Researcher: This site on a DUF4919 domain-containing protein from Bacteroidota mixes oily and aromatic side chains with acidic ones, across helices and loops. How can a nanobody cover the former while satisfying the latter?

The target is: MIILEDYPFSIEQVFFTAIAYKEMDELEKSLVFFNKYYMLIETILSSGDGLSPETAMVVLNTSDEYSVINAIGFQAEMQSLTRINGKNYDIIKLFENDYNIEELYFDIDLFFGKWK

The starting nanobody is: QVQLQESGGGTVQPGGSLKLSCSAAPEIISSIFSMGWFRQAPGQEREFVAGIGLYTGGTYYADSVKGRFTISRDNAMNAVYLQMNSVKAEDTAVYYCAAGRIPFKPYEPRFVEYWGQGTQVTVSS

Predicted structure:
């Protein structure tokens, strides 16, 4: 069991919490968590366009990268870790998509090496 | 089908004010995170004017309109508004409502998924 104060919720956990409340017919609580889910996704999308290291999207954990990618309708093909100018990035290669984007950069410096 | 509908365009004197509105069709609301405005003057490329995040409320403006234009949203997230104050002759253009799955950042029209038909704004003395 994860202690909330020591391990903040991921976007995935927020989403599943919203679903769980919906399945329990606790619709007000479900709506609170759905709104939190959408806000968290948009916050990451607003931090950068992901098209270069300089405009990388900023994330707090690896699962949030995939949550964002799935929310905007992309499918991840491959992930690699790279270091550019002293900063760490996850580069997510994408399958064919409507935007003709081959890969997205995520700035992982806030959590790199924190989860061993 | 009309997915974005603009209104409020017209003729305004220099230094005057005008408010544009855009409503999004219900069927696209769950698939977008951002709405905003671009404009196109004759012989020019379409340029970003303003954008707003539908969930965060974060706003973005082109340098040319900062301090004069204000973008806002309906709390139901079905509509956005562009309040144009202190208008200038160079603001004359067709204004297009825009919406997309990725928040509009200045200078990134590739993320626009839906465009409105446009509404003419003419600034004339």

Modeller: All structures and outcomes here are predictions, unconfirmed by experiment. Numbering runs sequentially along each chain, not by an antibody scheme. Mutations are always in the nanobody, and each step is compared with the baseline, the best design so far.

Researcher: What comes of Y to H at position 55 with E to P at position 113?

Modeller: In CDR2, Y55 rests on target Y38 and makes a backbone hydrogen bond with target E42. In CDR3, E113 grazes target Y99. The variant ranks far worse, with no reliable binding pose. Histidine offers less packing surface and proline restricts the backbone, so either could be responsible.

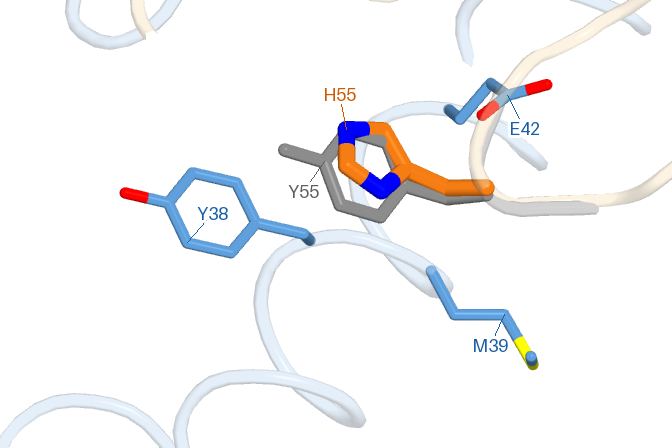
Y to H at position 55, overlaid on the baseline pose, with the old side chain gray, the new one orange and target Y38, M39 and E42 blue. Here and below, any dashes link polar atoms that lie close in one sampled model; some don't hold up in repeat predictions, and the text doesn't count them.

Researcher: And F to Y at position 33 with Y to H at position 60?

Modeller: F33, in CDR1, nestles against target Y38, I41, E42 and L45, while Y60 skims target S46. The modelled interface deteriorates sharply, leaving the pose uncertain. A hydroxyl may fit poorly in that largely oily patch, though H60 could also contribute.

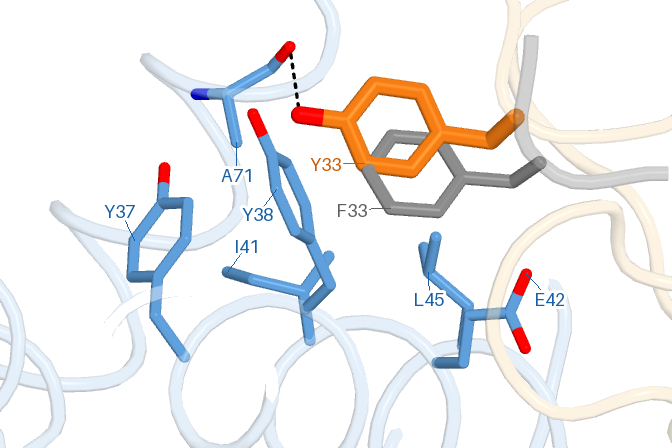
F to Y at position 33, near target Y38, I41, E42 and L45.

Researcher: What about Y to M at position 107 and E to D at position 113?

Modeller: Y107 has no consistent target contact, and E113 only brushes target Y99. This ranks better and becomes the baseline. M107 also lacks steady contact, but D113 packs against and hydrogen-bonds to target Y99, despite nearing the like charge of target D98. The nanobody's R101 gains a salt bridge with that D98, and its K105 a hydrogen bond to the backbone of target S46. The shorter acid may help CDR3 settle, although the mutations' effects cannot be separated.

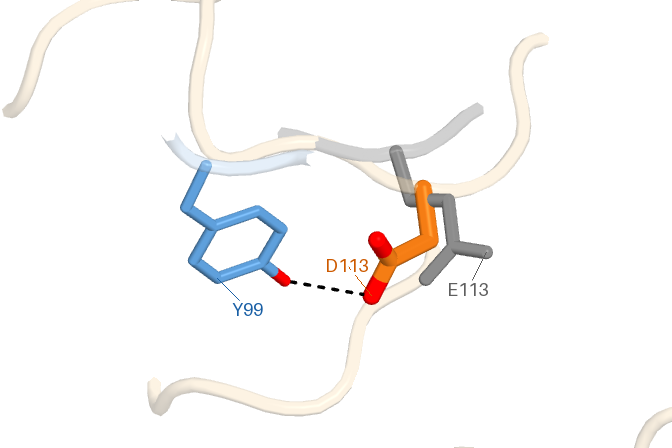
E to D at position 113, beside target Y99.

Researcher: From there, Y to G at position 60 and R to L at position 101?

Modeller: Y60 lies lightly against target S46. R101 packs on target I72 and Y99, hydrogen-bonds to the I72 backbone and to Y99, and pairs with target D98. The design ranks much worse and cannot be placed confidently. Leucine can supply neither the charge nor the side-chain hydrogen bonds, a plausible cause, though glycine may also loosen CDR2.

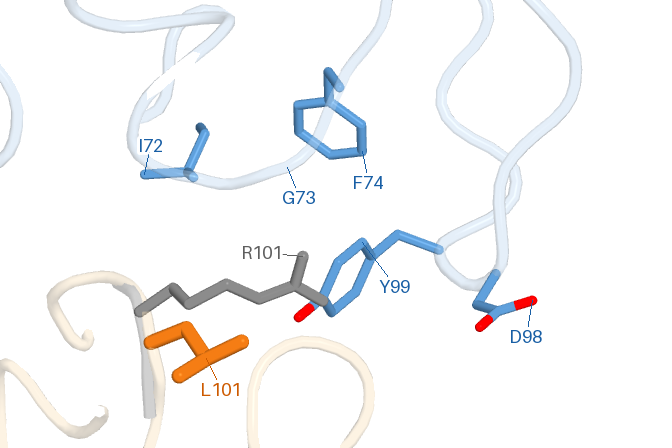
R to L at position 101, near target I72, D98 and Y99.

Researcher: Suppose T to R at position 56 accompanies R to I at position 101?

Modeller: T56 fits against target E42, with both backbone and side-chain hydrogen bonds, and R101 links target I72, D98 and Y99. The modelled interface deteriorates greatly, and no dependable pose emerges. Arginine could in principle pair with target E42, but may be too long here, while isoleucine forfeits the salt bridge.

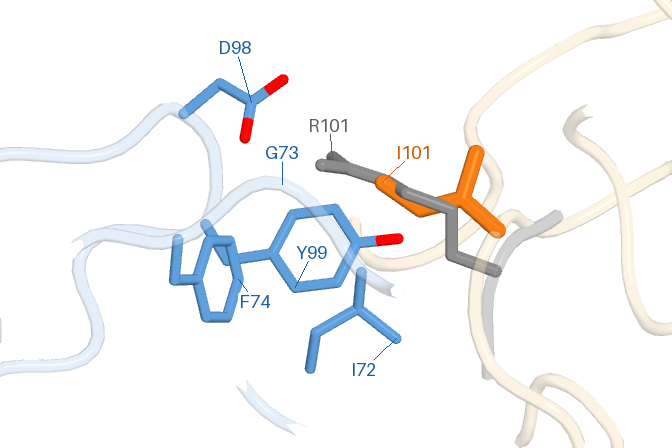
R to I at position 101, overlaid on the baseline pose near target I72, D98 and Y99.

Researcher: How about F to H at position 33 and Y to N at position 55?

Modeller: Both old rings touch target Y38; F33 also reaches target I41, E42 and L45, and Y55 packs on target M39. The result ranks far worse, without a trustworthy pose. Two smaller, polar residues probably cover this helix poorly.

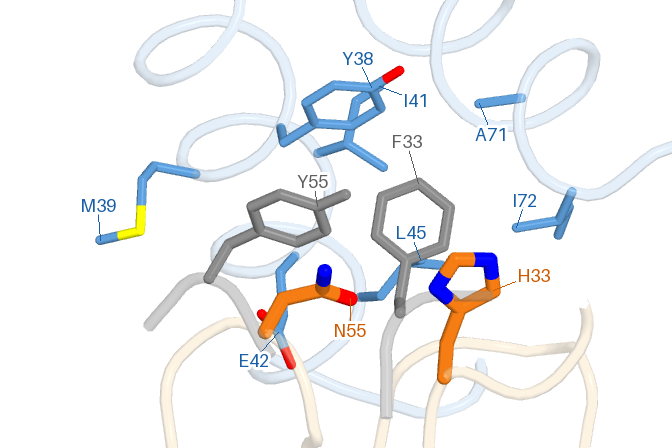
F to H at position 33 and Y to N at position 55, by target Y38, M39, I41, E42 and L45.

Researcher: And F to V at position 33 with Y to H at position 55?

Modeller: These replace the same rings, which together cover target Y38 through L45 along one helix face. The modelled interface deteriorates heavily. V33 merely brushes target E42. H55 keeps target Y38 and the backbone bond to E42 but loses M39, and the nanobody's L54 loses its own backbone bond to target E42. Valine is oily, but seems too short to fill phenylalanine's place.

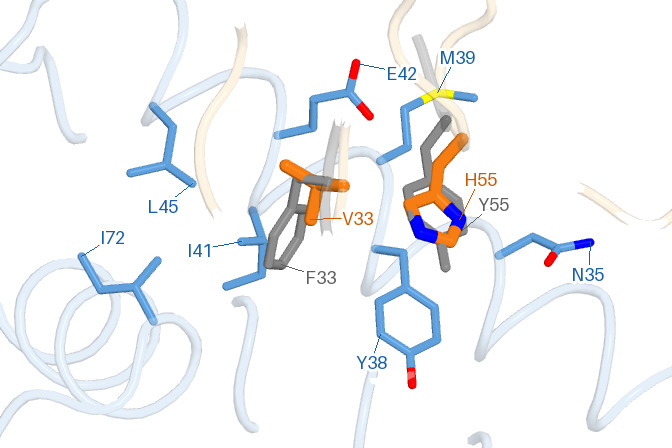
F to V at position 33 and Y to H at position 55, by target Y38, M39, I41, E42 and L45.

Researcher: What follows from I to Y at position 102 and P to N at position 103?

Modeller: I102 leans on target Y99, and P103 on target L45 and S46. The pair ranks far worse. Y102 shifts to target L45 and I72 and hydrogen-bonds to the backbone of target D49, while N103 hydrogen-bonds to target S46. The new bonds apparently fail to repay the lost packing on Y99 or proline's stiffening of the loop.

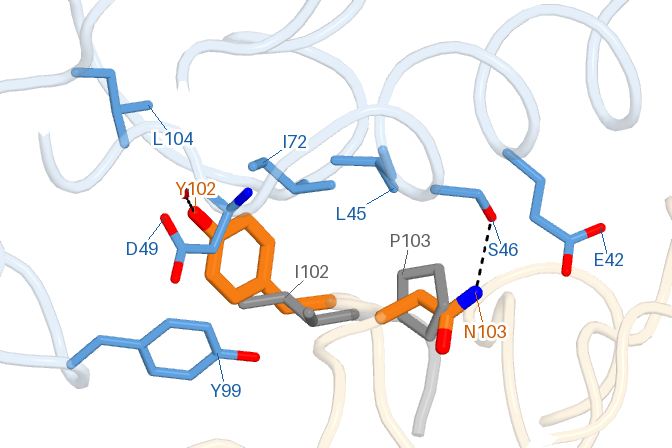
I to Y at position 102 and P to N at position 103, among target L45, S46, D49, I72 and Y99.

Researcher: Consider F to D at position 33 with T to S at position 56.

Modeller: F33 covers the patch around target I41 and L45, and T56 grips target E42. The modelled interface deteriorates severely, with no credible pose. Aspartate would put a negative charge among oily residues and beside that glutamate; serine keeps the hydroxyl but loses a packing methyl.

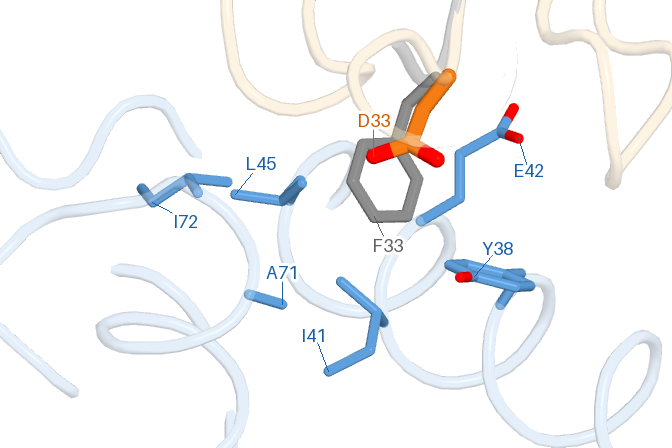
F to D at position 33, overlaid on the baseline pose near target Y38, I41, E42 and L45.

Researcher: What of S to P at position 30 and Y to V at position 55?

Modeller: S30 just reaches target Y38, whereas Y55 lies against target Y38 and M39. This ranks much worse. P30 has no steady contact, yet V55 retains both packing partners and the backbone bond to target E42. The contacts alone don't explain so large a drop.

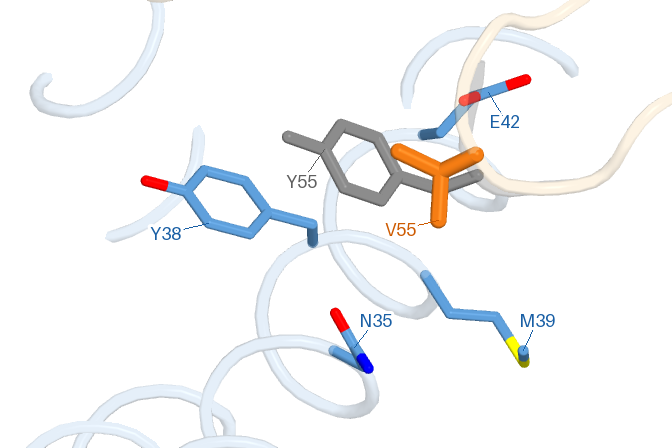
Y to V at position 55, beside target Y38, M39 and E42.

Researcher: And Y to L at position 55 with K to N at position 105?

Modeller: Y55 covers target Y38 and M39, and K105 hydrogen-bonds to the backbone of target S46. The design ranks far worse, its placement unresolved. Leucine lacks a flat ring, and asparagine lacks lysine's reach and charge; either might matter.

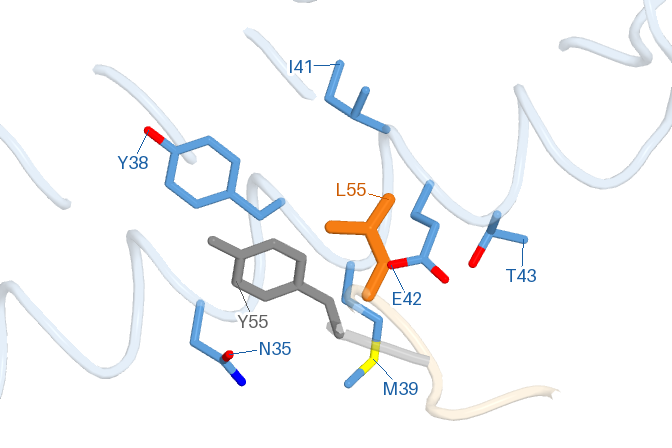
Y to L at position 55, overlaid on the baseline pose near target Y38, M39 and E42.

Researcher: How does Y to G at position 55 fare with D to N at position 113?

Modeller: Y55 sits on target Y38 and M39, while D113 hydrogen-bonds to target Y99 near D98. The modelled interface deteriorates markedly, with no convincing pose. Any relief of repulsion between the acids is presumably outweighed, perhaps by losing the entire tyrosine side chain.

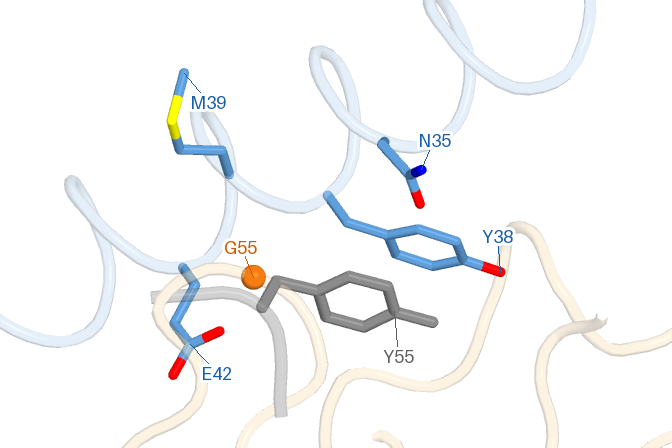
Y to G at position 55, beside target Y38, M39 and E42.

Researcher: What about G to A at position 53 and F to L at position 111?

Modeller: G53 has marginal contact with target E42. F111 packs on target Y99 and makes a backbone hydrogen bond with it. The variant ranks far worse and finds no reliable pose. An added methyl might crowd CDR2, or leucine might cover the tyrosine less well.

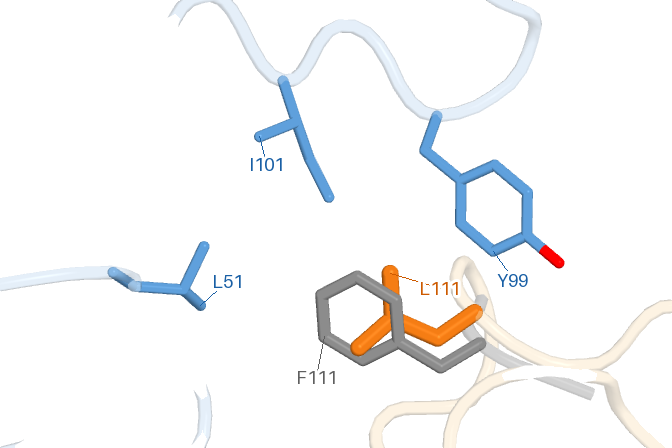
F to L at position 111, near target L51, Y99 and I101.

Researcher: And Y to F at position 55 with K to P at position 105?

Modeller: Y55 presses on target Y38 and M39, and K105 bonds to the backbone of target S46. The modelled interface deteriorates steeply, leaving the pose in doubt. Phenylalanine keeps the ring, so the missing hydroxyl may matter, but proline could equally be distorting CDR3.

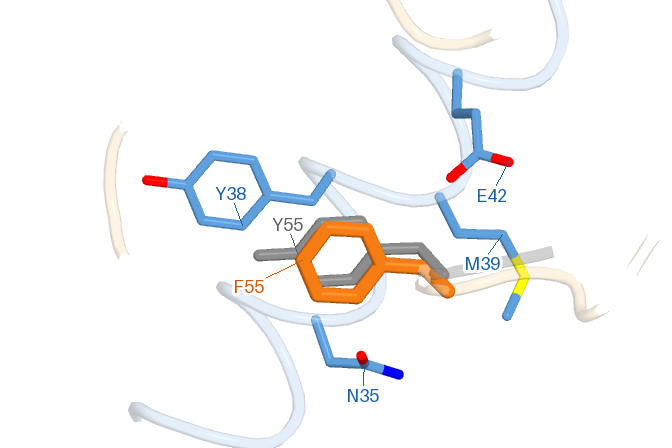
Y to F at position 55, overlaid on the baseline pose near target Y38, M39 and E42.

Researcher: What happens with I to F at position 102 and E to D at position 108?

Modeller: I102 touches target Y99, and E108 has no lasting target contact. The modelled interface improves, making this the baseline. F102 keeps target Y99 and adds I72 and F74, while D108 still lacks steady contact. The nanobody's P103 gains packing on target E42, and its F104 on target D49, although K105 loses its hydrogen bond and D113 its packing. The ring plausibly fills an aromatic niche, though D108 may contribute indirectly.

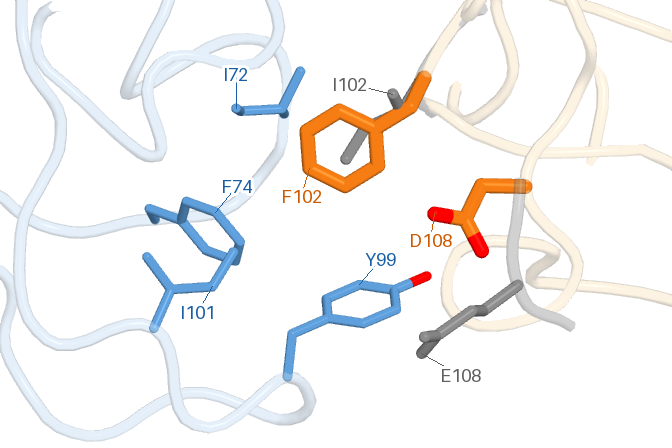
I to F at position 102 and E to D at position 108, with target I72, F74, Y99 and I101.

Researcher: Which design comes out best overall?

Modeller: That one, carrying F102, M107, D108 and D113. It ranks far better than the start, with a moderately confident predicted interface.

Its sequence is: QVQLQESGGGTVQPGGSLKLSCSAAPEIISSIFSMGWFRQAPGQEREFVAGIGLYTGGTYYADSVKGRFTISRDNAMNAVYLQMNSVKAEDTAVYYCAAGRFPFKPMDPRFVDYWGQGTQVTVSS

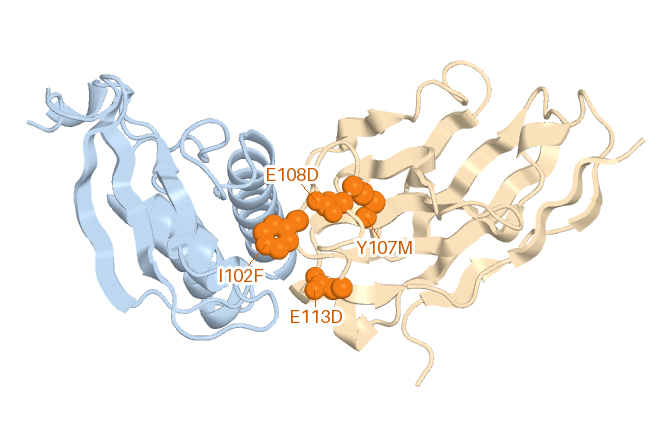
The final complex, with the target pale blue, the nanobody pale orange and the changed side chains as orange spheres.

Researcher: So what does this target want from a binder?

Modeller: Mutations came in pairs, so single-position preferences are inferences. Along the target helix, the predictions favor the nanobody's F33 and Y55 covering the surface around target Y38, with the CDR2 backbone and T56's hydroxyl bonding to target E42. In CDR3, they favor R101 pairing with target D98, F102 against target I72, F74 and Y99, and a rigid P103 over target L45. They also favor F111 on target L51, Y99 and I101, and a short acid at 113 bonding to target Y99. They argue against smaller or more polar residues at 33, replacing the tyrosine at 55, and trading the charge at 101 for a purely oily side chain.